# Side-chain replacements in a nanobody modelled against a YgiT-type zinc finger

The starting design was a 117-residue nanobody directed at a YgiT-type zinc finger from Thermodesulfatator indicus. All structures and outcomes were computed, with each effect judged by comparing predicted interfaces, and none was measured.

Target sequence: MKLTCPLCGGQMSERKIDYEFRKKDKYIVVKNVPAFVCVECGEQYFEPEVVEKILNSDIEKEGRRVTCLEEVEVNYAAL

Starting nanobody sequence: QVQLVESGGGLVQSGDSLRLSCTASGRILYFFEVGWYRQAPGKRRELVADISLLGKTNYADSVKGRFTISRDNTKDTVYLQMNSLKPEDTAVYYCNAENPLSGRDYWGKGTQVTVSS

Predicted complex (target, then binder):
């Protein structure tokens, strides 16, 4: 049985998504996260077990460092 | 859009109990961390208690032992049982629901709790 989006009432689709966040000096990507994603508004929802795994896991121990992102800073006044 | 409705507030005497309820207009609680906050006149809004998606609870020191937060996902409701109320508990109490990974949160309009001596 499919769930209805709490935000907009739209139908939700089960998908795997990449969840991205910053922690200290690192940009972390958790790949293939099971999620419910609203087909209308795009809001993503996660079951409690998924949330626990992401928030309570030792990501540095289980992860692999990659060097594919750069950060560019520019002051608005210089544009 | 998610709407949170608080209820159960009122005027009571010191030592009394009240139970606050926070009910969502959707099926909000399964995916959300829920917290109760309060704001007294002239003070900042402060966390009173929260409960995770897995039922882990956390309490402000000022309410430990007197207040109990719980959730009932079958009723889409989070409760705050407030025992041994004191005048310093007088405040507007707000419910907050947060999607723990996206960080998007939602607030109710609040319910007034007034404790007379």

Residues are numbered sequentially along each chain, without an antibody numbering scheme. In the starting model, CDR1 placed Phe31 against target Leu3, Met12, Phe36, Tyr45 and Phe46, with Phe32 beside it on target Pro6 and Tyr45. CDR2 rested Leu53 and Leu54 on the target helix bearing Pro48, Val51 and Glu52. In CDR3, Asn99 hydrogen-bonded to the backbone of target Gln44, Leu101 lay among target Tyr19, Phe46 and nearby helix residues, and Arg104 formed a salt bridge with target Glu43. The nanobody's N-terminus and Tyr106 met the target loop containing Pro6 and Leu7.

Every replacement was made in the nanobody, and each trial was built on and compared with the current lead, initially the starting design.

## Trial 1

Tyrosine 30 was changed to arginine and leucine 53 to methionine. Tyr30 had hydrogen-bonded to target Glu47 and leaned on Pro48, while Leu53 touched target Pro48 and Val51. The pair was predicted to improve binding, and the variant became the current lead. Arg30 formed a salt bridge with target Glu47, and Met53 kept the leucine's partners. Elsewhere, Phe31 lost touch with target Met12, and Leu101 with target Ile54. The new charge pair was a plausible source of the gain, although neither replacement was tested alone.

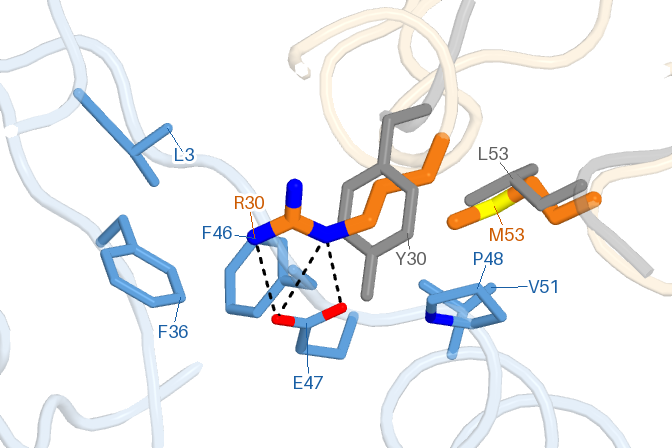
Tyrosine 30 to arginine and leucine 53 to methionine near target Glu47, Pro48 and Val51, with old side chains gray, new ones orange and target residues blue. The close-ups each come from a single predicted structure, whose polar contacts are dashed; the text counts only contacts that most of the models share.

## Trial 2

This trial changed glycine 26 to glutamine and leucine 54 to arginine. Gly26 in CDR1 had only grazed target Leu3, and Leu54 lay against target Pro48 and Glu52. The variant came out behind in the prediction and was dropped. Gln26 hydrogen-bonded to target Thr4, while Arg54 stayed on target Pro48 and formed a salt bridge with Glu52. These contacts did not explain the loss, though giving up glycine's backbone freedom may have carried a cost.

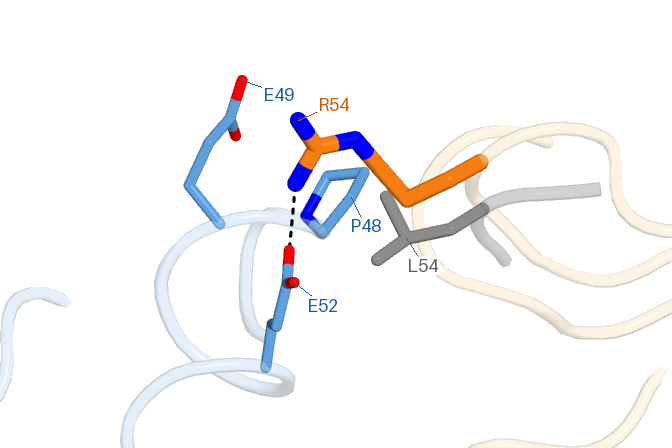
Leucine 54 to arginine beside target Pro48, Glu49 and Glu52.

## Trial 3

Glycine 26 to methionine was combined with arginine 104 to histidine. Gly26 sat at the fringe of target Leu3, whereas Arg104 touched target Leu7 and paired with Glu43. The calculation disfavored the combination, so the lead was retained. Met26 reached target Thr4 and Pro6. His104 and Asn99 both hydrogen-bonded to target Glu43, but position 104 lost its salt bridge and its reach to target Leu7. Either those losses or the removal of glycine, shared with trial 2, could have been responsible.

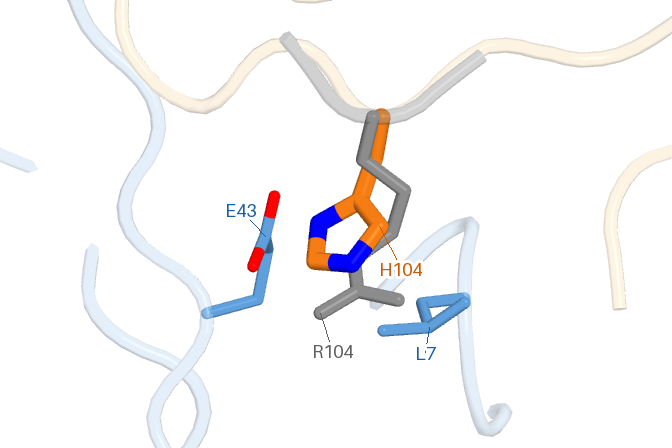
Arginine 104 to histidine with target Leu7 and Glu43.

## Trial 4

Two neighbors were replaced, phenylalanine 31 to tyrosine and phenylalanine 32 to tyrosine. Phe31 had nestled among target Leu3, Phe36, Tyr45, Phe46 and Glu47, and Phe32 covered target Pro6 and Tyr45. The change was predicted to destabilize the complex severely and was discarded. The variant could not be placed reliably on the target. A hydroxyl is costly to bury without a hydrogen-bond partner, so this largely nonpolar patch may have been unable to accommodate one or both.

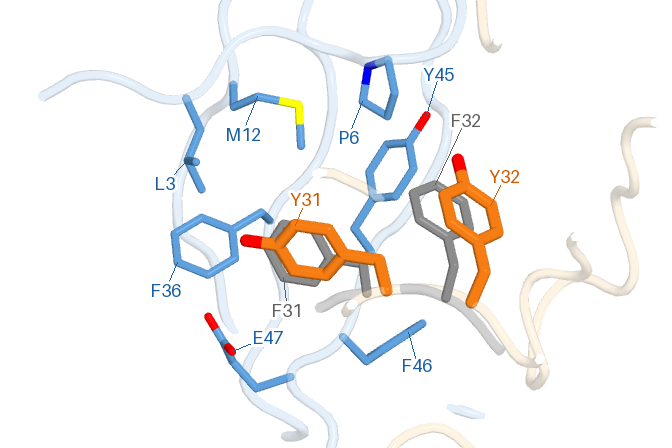
Phenylalanine 31 to tyrosine and phenylalanine 32 to tyrosine among target Leu3, Pro6, Phe36, Tyr45 and Phe46.

## Trial 5

The single replacement was leucine 101 to proline. Leu101 had contacted target Tyr19, Phe46, Val51 and Leu55, and its backbone hydrogen-bonded to Tyr19. Proline came out ahead in the prediction and was carried forward.

Pro101 touched only target Phe46, but contacts shifted around it. Asn99 gained a hydrogen bond to target Glu43 and packing against Tyr45, and Arg30 settled on target Pro48. Pro100 left target Val51, and Arg104 packed less closely on target Glu43 while keeping the salt bridge. Proline restricts the backbone, and it may have favored a CDR3 shape that better fitted the target strand from Glu43 to Tyr45.

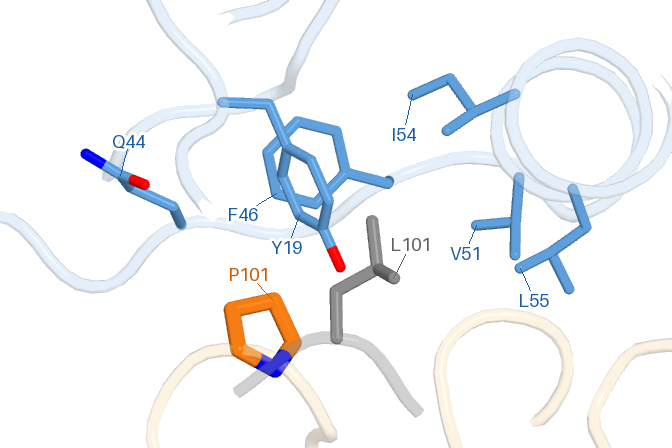
Leucine 101 to proline near target Tyr19, Phe46, Val51 and Leu55.

## Trial 6

Phenylalanine 32 was changed to proline and leucine 54 to glutamate. The former had rested on target Pro6 and Tyr45, the latter on target Pro48 and Glu52. Together they were expected to hurt binding greatly, and neither was kept. No dependable binding arrangement emerged. Proline could have distorted CDR1 while removing an aromatic ring, and glutamate could have been repelled by target Glu52.

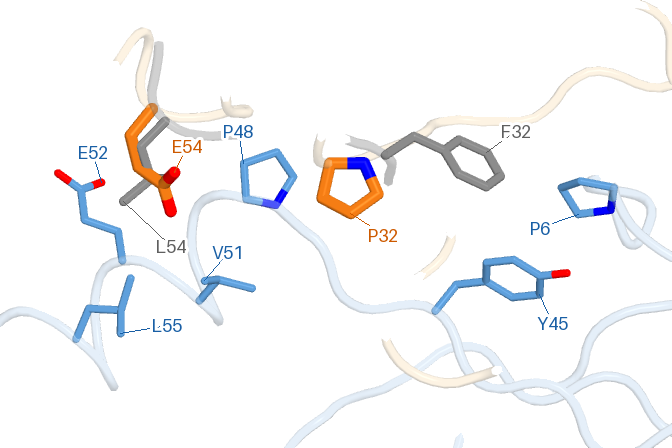
Phenylalanine 32 to proline and leucine 54 to glutamate, superposed on the lead's pose, near target Pro6, Tyr45, Pro48 and Glu52.

## Trial 7

In CDR3, serine 102 to lysine accompanied arginine 104 to lysine. Both original residues engaged target Glu43, Ser102 through a hydrogen bond and Arg104 through a salt bridge, and Arg104 also touched target Leu7. The variant fell far behind in the prediction and was set aside. Its position on the target was uncertain. Although lysine complements glutamate in charge, it may have reproduced neither serine's short reach nor arginine's bonding geometry.

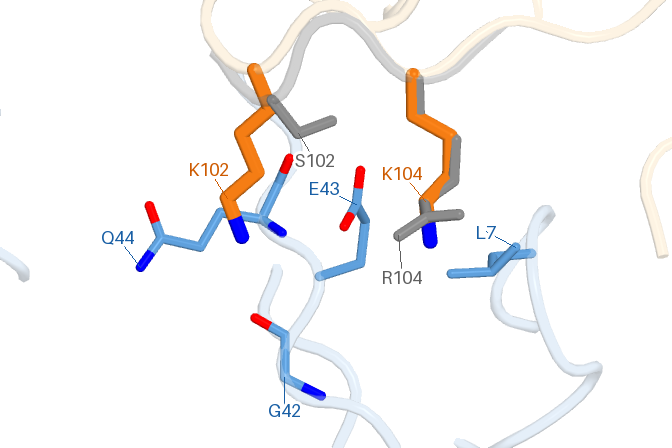
Serine 102 to lysine and arginine 104 to lysine, superposed on the lead's pose, near target Leu7, Glu43 and Gln44.

## Trial 8

The replacements were isoleucine 28 to leucine and phenylalanine 32 to leucine. Both CDR1 residues had lain against target Pro6, with Phe32 also meeting target Tyr45. The calculation strongly disfavored this variant, leaving the lead in place. Leu28 touched target Leu3 as well as Pro6, but Leu32 lost Pro6 and only brushed Tyr45. Reduced packing at position 32 or the altered branching at position 28 might have disturbed the fit.

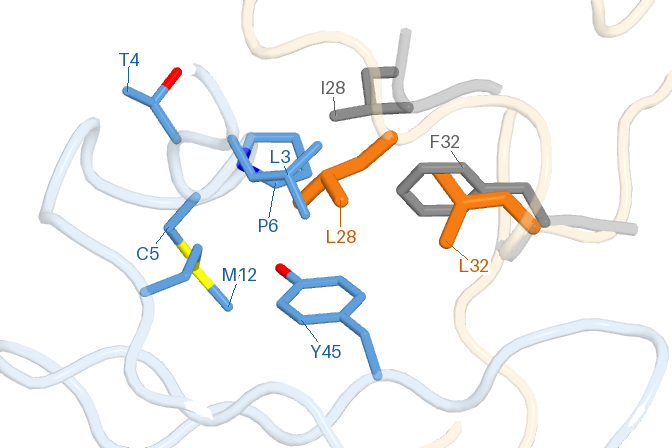
Isoleucine 28 to leucine and phenylalanine 32 to leucine near target Leu3, Pro6 and Tyr45.

## Trial 9

Serine 102 to arginine was paired with arginine 104 to proline. Ser102 had hydrogen-bonded to target Glu43, and Arg104 spanned target Leu7 and Glu43. The pair was predicted to impair binding markedly and was not adopted. The model gave no trustworthy placement. Proline cannot form a salt bridge, and an arginine two residues earlier apparently did not make up for the loss.

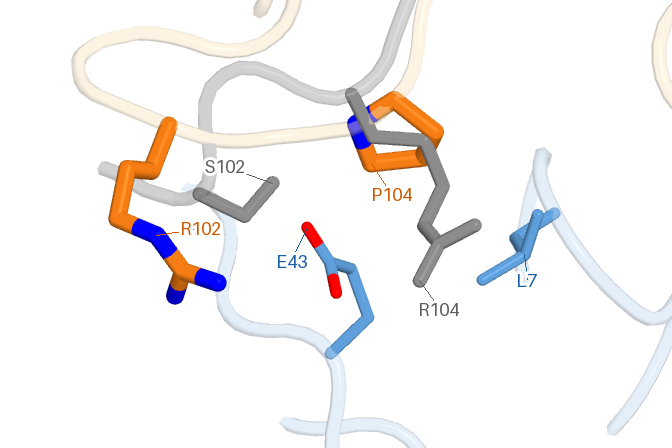
Serine 102 to arginine and arginine 104 to proline with target Leu7 and Glu43.

## Trial 10

This trial changed arginine 30 to asparagine and phenylalanine 31 to proline. Arg30 had paired with target Glu47 and touched Pro48, while Phe31 occupied the patch around target Phe36, Tyr45 and Phe46. A large destabilization of the complex was predicted, and the lead stood. The variant had no well-defined position, probably because a charge pair and a broadly packed ring were removed together.

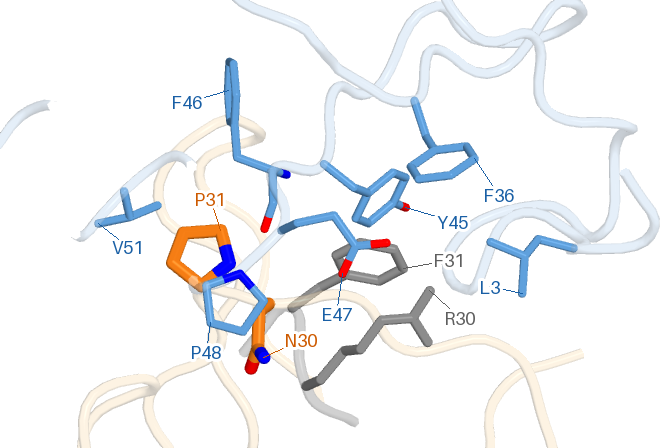
Arginine 30 to asparagine and phenylalanine 31 to proline, superposed on the lead's pose, near target Phe36, Tyr45, Phe46 and Glu47.

## Trial 11

Arginine 27 was changed to serine and serine 102 to glutamate. Arg27 in CDR1 had made marginal contact with target Leu3, and Ser102 hydrogen-bonded to target Glu43. The variant came out far behind in the prediction and was dropped. Ser27 remained marginal and Glu102 found no consistent partner, although Tyr106 gained a hydrogen bond to the backbone of target Leu7. Placing a negative charge near target Glu43 was the likelier cause, but it was not isolated.

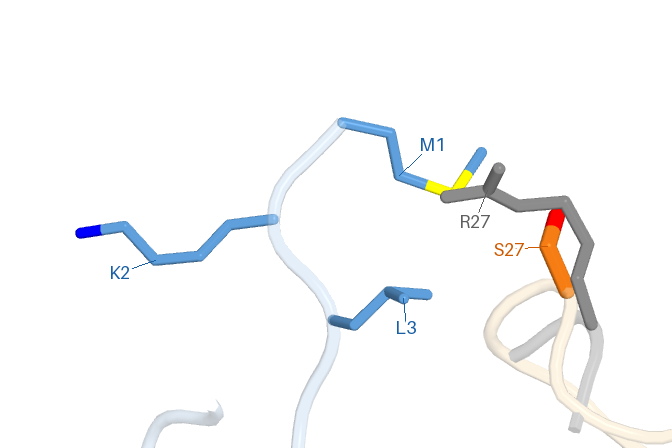
Arginine 27 to serine near target Met1, Lys2 and Leu3.

## Trial 12

Phenylalanine 32 to leucine was combined with arginine 104 to tyrosine. Phe32 had covered target Pro6 and Tyr45, and Arg104 touched target Leu7 and formed a salt bridge with Glu43. Predicted binding was essentially unchanged, and the lead was kept. Leu32 again only skimmed target Tyr45, while Tyr104 lay against target Leu7 and Glu43 without a salt bridge. That charge pair was thus dispensable in this setting. Either Tyr104 offset a cost of Leu32, or the loss in trial 8 owed much to Leu28.

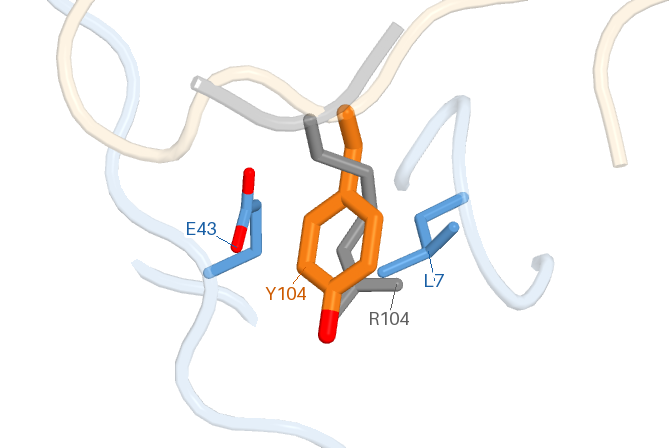
Arginine 104 to tyrosine beside target Leu7 and Glu43.

## Trial 13

Serine 102 to arginine was tested alone, at the position that hydrogen-bonded to target Glu43. It was strongly disfavored by the calculation and was discarded. Arg102 did not pair with target Glu43 and made only glancing contact with target Tyr19, Glu20 and Gln44. The site appeared to need a short hydrogen-bonding side chain more than a positive charge. This replacement alone could have accounted for much of the loss in trial 9.

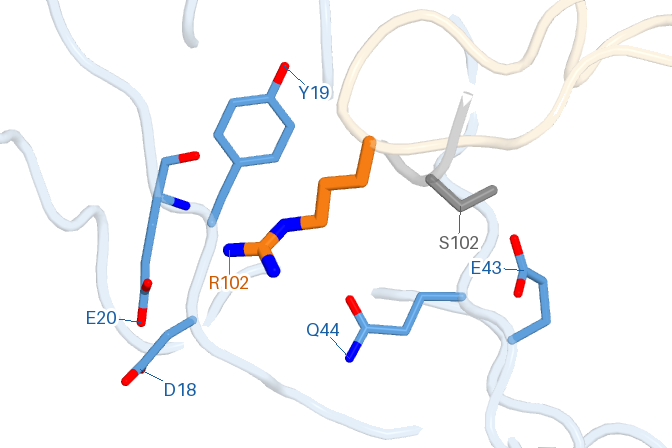
Serine 102 to arginine near target Tyr19, Glu20, Glu43 and Gln44.

## Trial 14

Glutamate 98, a CDR3 residue with no persistent target contact, was changed to aspartate. The variant was about level with the lead in the prediction and was not carried forward. Asp98 also stayed clear of the target, so shortening the side chain while preserving its charge presumably mattered little.

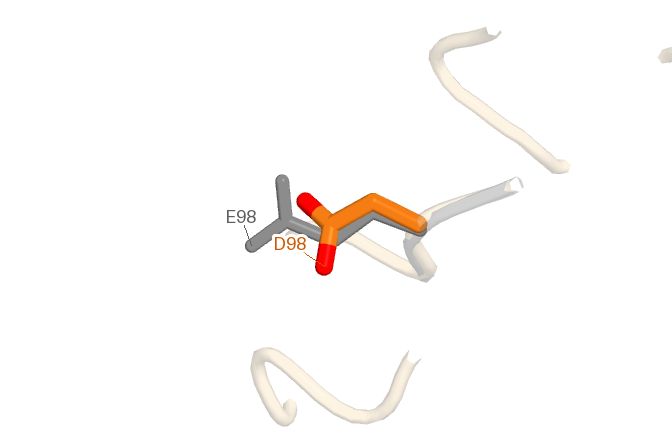
Glutamate 98 to aspartate, with no target residue close enough to be drawn.

## Trial 15

The replacements were isoleucine 28 to glycine and proline 101 to leucine. Ile28 had rested on target Pro6, and Pro101 on target Phe46. They were expected to hurt binding substantially, and the lead was retained. Gly28 scarcely reached target Leu3 and Pro6. Leu101 recovered its broad contacts with target Tyr19, Phe46 and the helix, and Pro100 returned to target Val51, but the gains of Arg30 and Asn99 from trial 5 vanished. That reversal and the loss of isoleucine's packing probably both contributed.

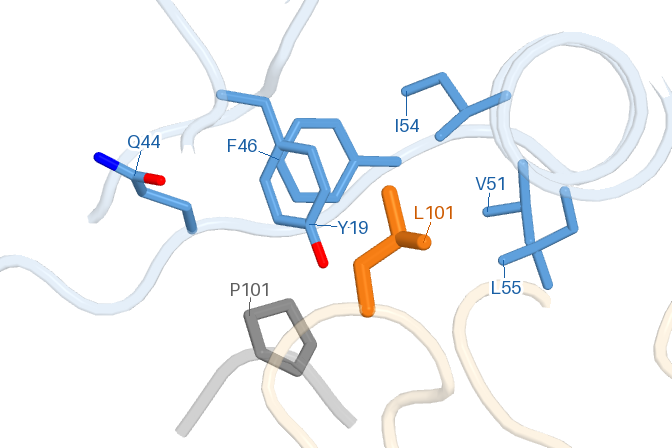
Proline 101 to leucine near target Tyr19, Phe46, Val51, Ile54 and Leu55.

## Trial 16

Glutamate 33 was changed to aspartate and proline 101 to tyrosine. Glu33 in CDR1 had no lasting target contact, and Pro101 touched only target Phe46. The calculation favored the pair, which became the current lead. Asp33 likewise had no steady partner. Tyr101 packed against target Tyr19 and Phe46 and hydrogen-bonded to the backbone of target Glu20, while Asn99 kept its contacts. An aromatic ring with a polar tip plausibly suited this site, though an indirect contribution from Asp33 was not excluded.

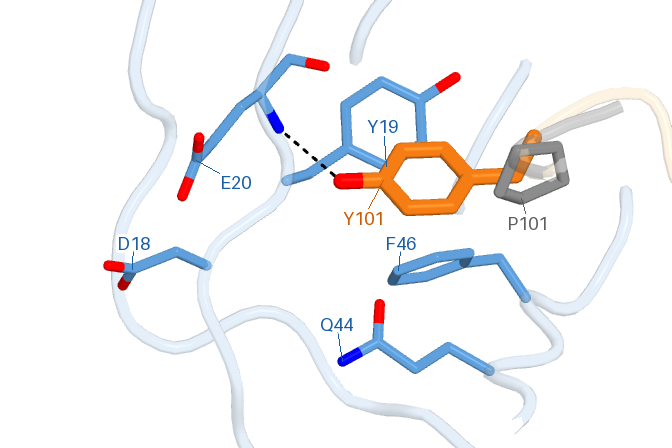
Proline 101 to tyrosine near target Tyr19, Glu20 and Phe46.

## Trial 17

The only replacement was tyrosine 101 to leucine, at the residue that linked target Tyr19, Phe46 and the Glu20 backbone. Leucine was predicted to impair binding greatly, so tyrosine stayed. Leu101 touched target Gln44 and Phe46 but lost both Tyr19 and the hydrogen bond. Because Asp33 was present in both designs, the comparison showed that tyrosine itself mattered, probably through its ring, its hydrogen bond or both.

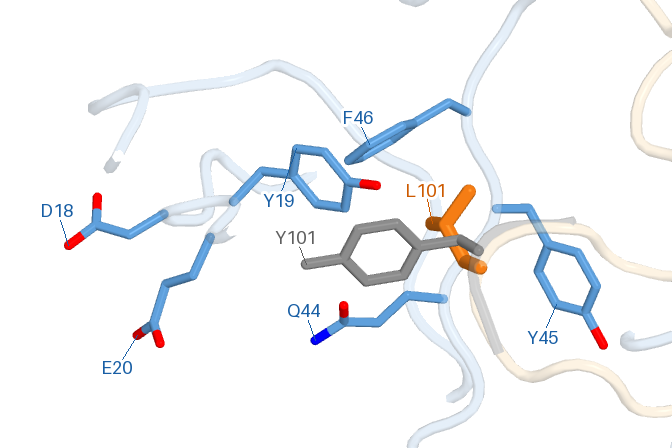
Tyrosine 101 to leucine near target Tyr19, Glu20, Gln44 and Phe46.

## Trial 18

Phenylalanine 31 to lysine was paired with tyrosine 101 to phenylalanine. Phe31 had filled the patch around target Phe36, Tyr45 and Phe46, and Tyr101 contacted target Tyr19, Glu20 and Phe46. The variant trailed far behind in the prediction and was set aside. No reliable complex was modelled. A charge in the nonpolar patch could have been sufficient cause, so the value of the Tyr101 hydroxyl remained unresolved.

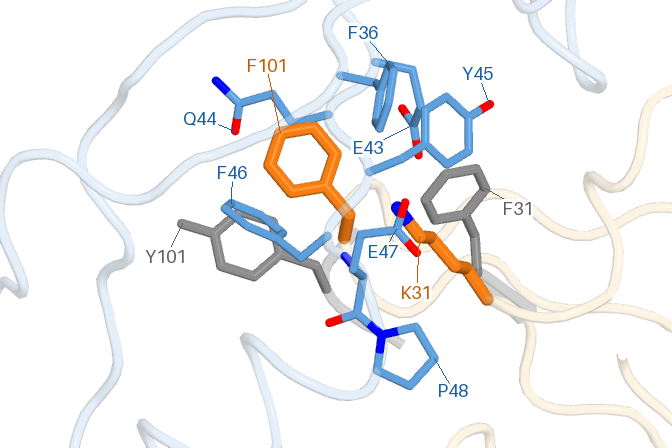
Phenylalanine 31 to lysine and tyrosine 101 to phenylalanine, superposed on the lead's pose, near target Phe36, Tyr45 and Phe46.

## Trial 19

Serine 102 was changed to tyrosine and tyrosine 106 to leucine. Ser102 had hydrogen-bonded to target Glu43, and Tyr106 lay on target Pro6 and Leu7. The pair was predicted to destabilize the complex and was not kept. Leu106 retained the same partners. Tyr102 packed against target Glu43 and Gln44 without the hydrogen bond, and Asn99 lost contact with target Tyr45. Bulk at position 102 may again have disturbed CDR3, although the smaller side chain at 106 could also have contributed.

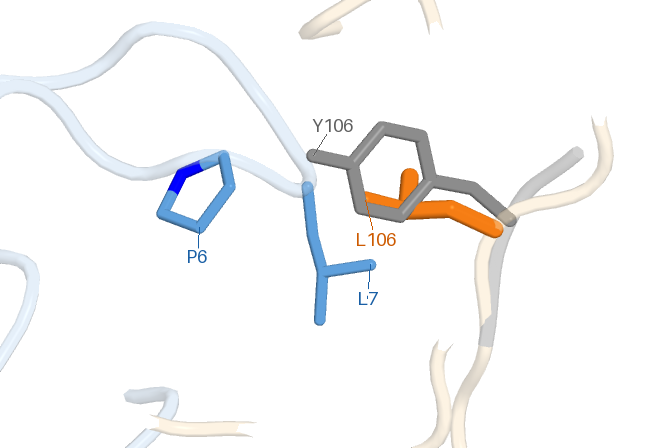
Tyrosine 106 to leucine beside target Pro6 and Leu7.

## The resulting design

The best design overall came from trial 16 and differed from the start at Arg30, Asp33, Met53 and Tyr101. It came out far ahead of the starting design in the prediction, and its interface was modelled with confidence.

Final nanobody sequence: QVQLVESGGGLVQSGDSLRLSCTASGRILRFFDVGWYRQAPGKRRELVADISMLGKTNYADSVKGRFTISRDNTKDTVYLQMNSLKPEDTAVYYCNAENPYSGRDYWGKGTQVTVSS

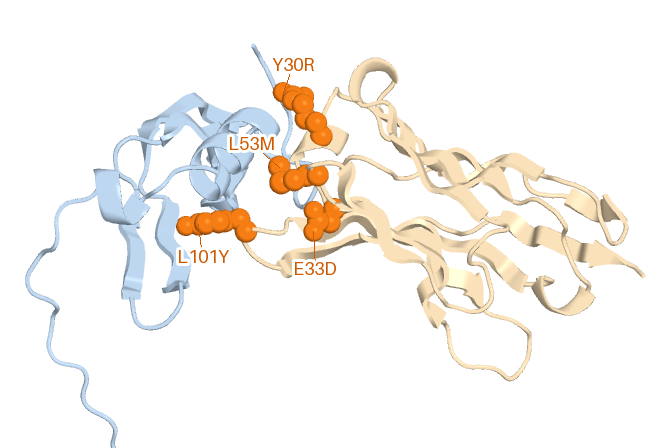
The whole final complex, with the target pale blue, the nanobody pale orange and side chains that differ from the start shown as orange spheres.

## What the predictions favored against this target

The predictions favored nonpolar packing bordered by precisely placed polar groups. In CDR1, Phe31 covered target Leu3, Phe36, Tyr45 and Phe46, with Ile28 and Phe32 on target Pro6. Every variant altering position 28 or 31 fell far behind, though always with a second replacement, while position 32 tolerated leucine in one pairing. Arg30 opposite target Glu47 and Met53 on target Pro48 and Val51 were favored together, with Leu54 retained on the same helix.

In CDR3, position 101 did best with tyrosine, which met target Tyr19, Phe46 and the Glu20 backbone. The short polar side chains of Asn99 and Ser102 suited the target strand around Glu43. Arg104 and Tyr106 extended the interface toward target Leu7, although tyrosine at 104 was tolerated alongside Leu32.

The calculations argued against larger residues at position 102, leucine at 101, and added polarity or proline at 31 and 32. Both variants that replaced Gly26 also lost ground. Extra contacts or a complementary charge did not ensure a predicted gain, and side chains seemed to help most when they fitted without disrupting their neighbors' interactions.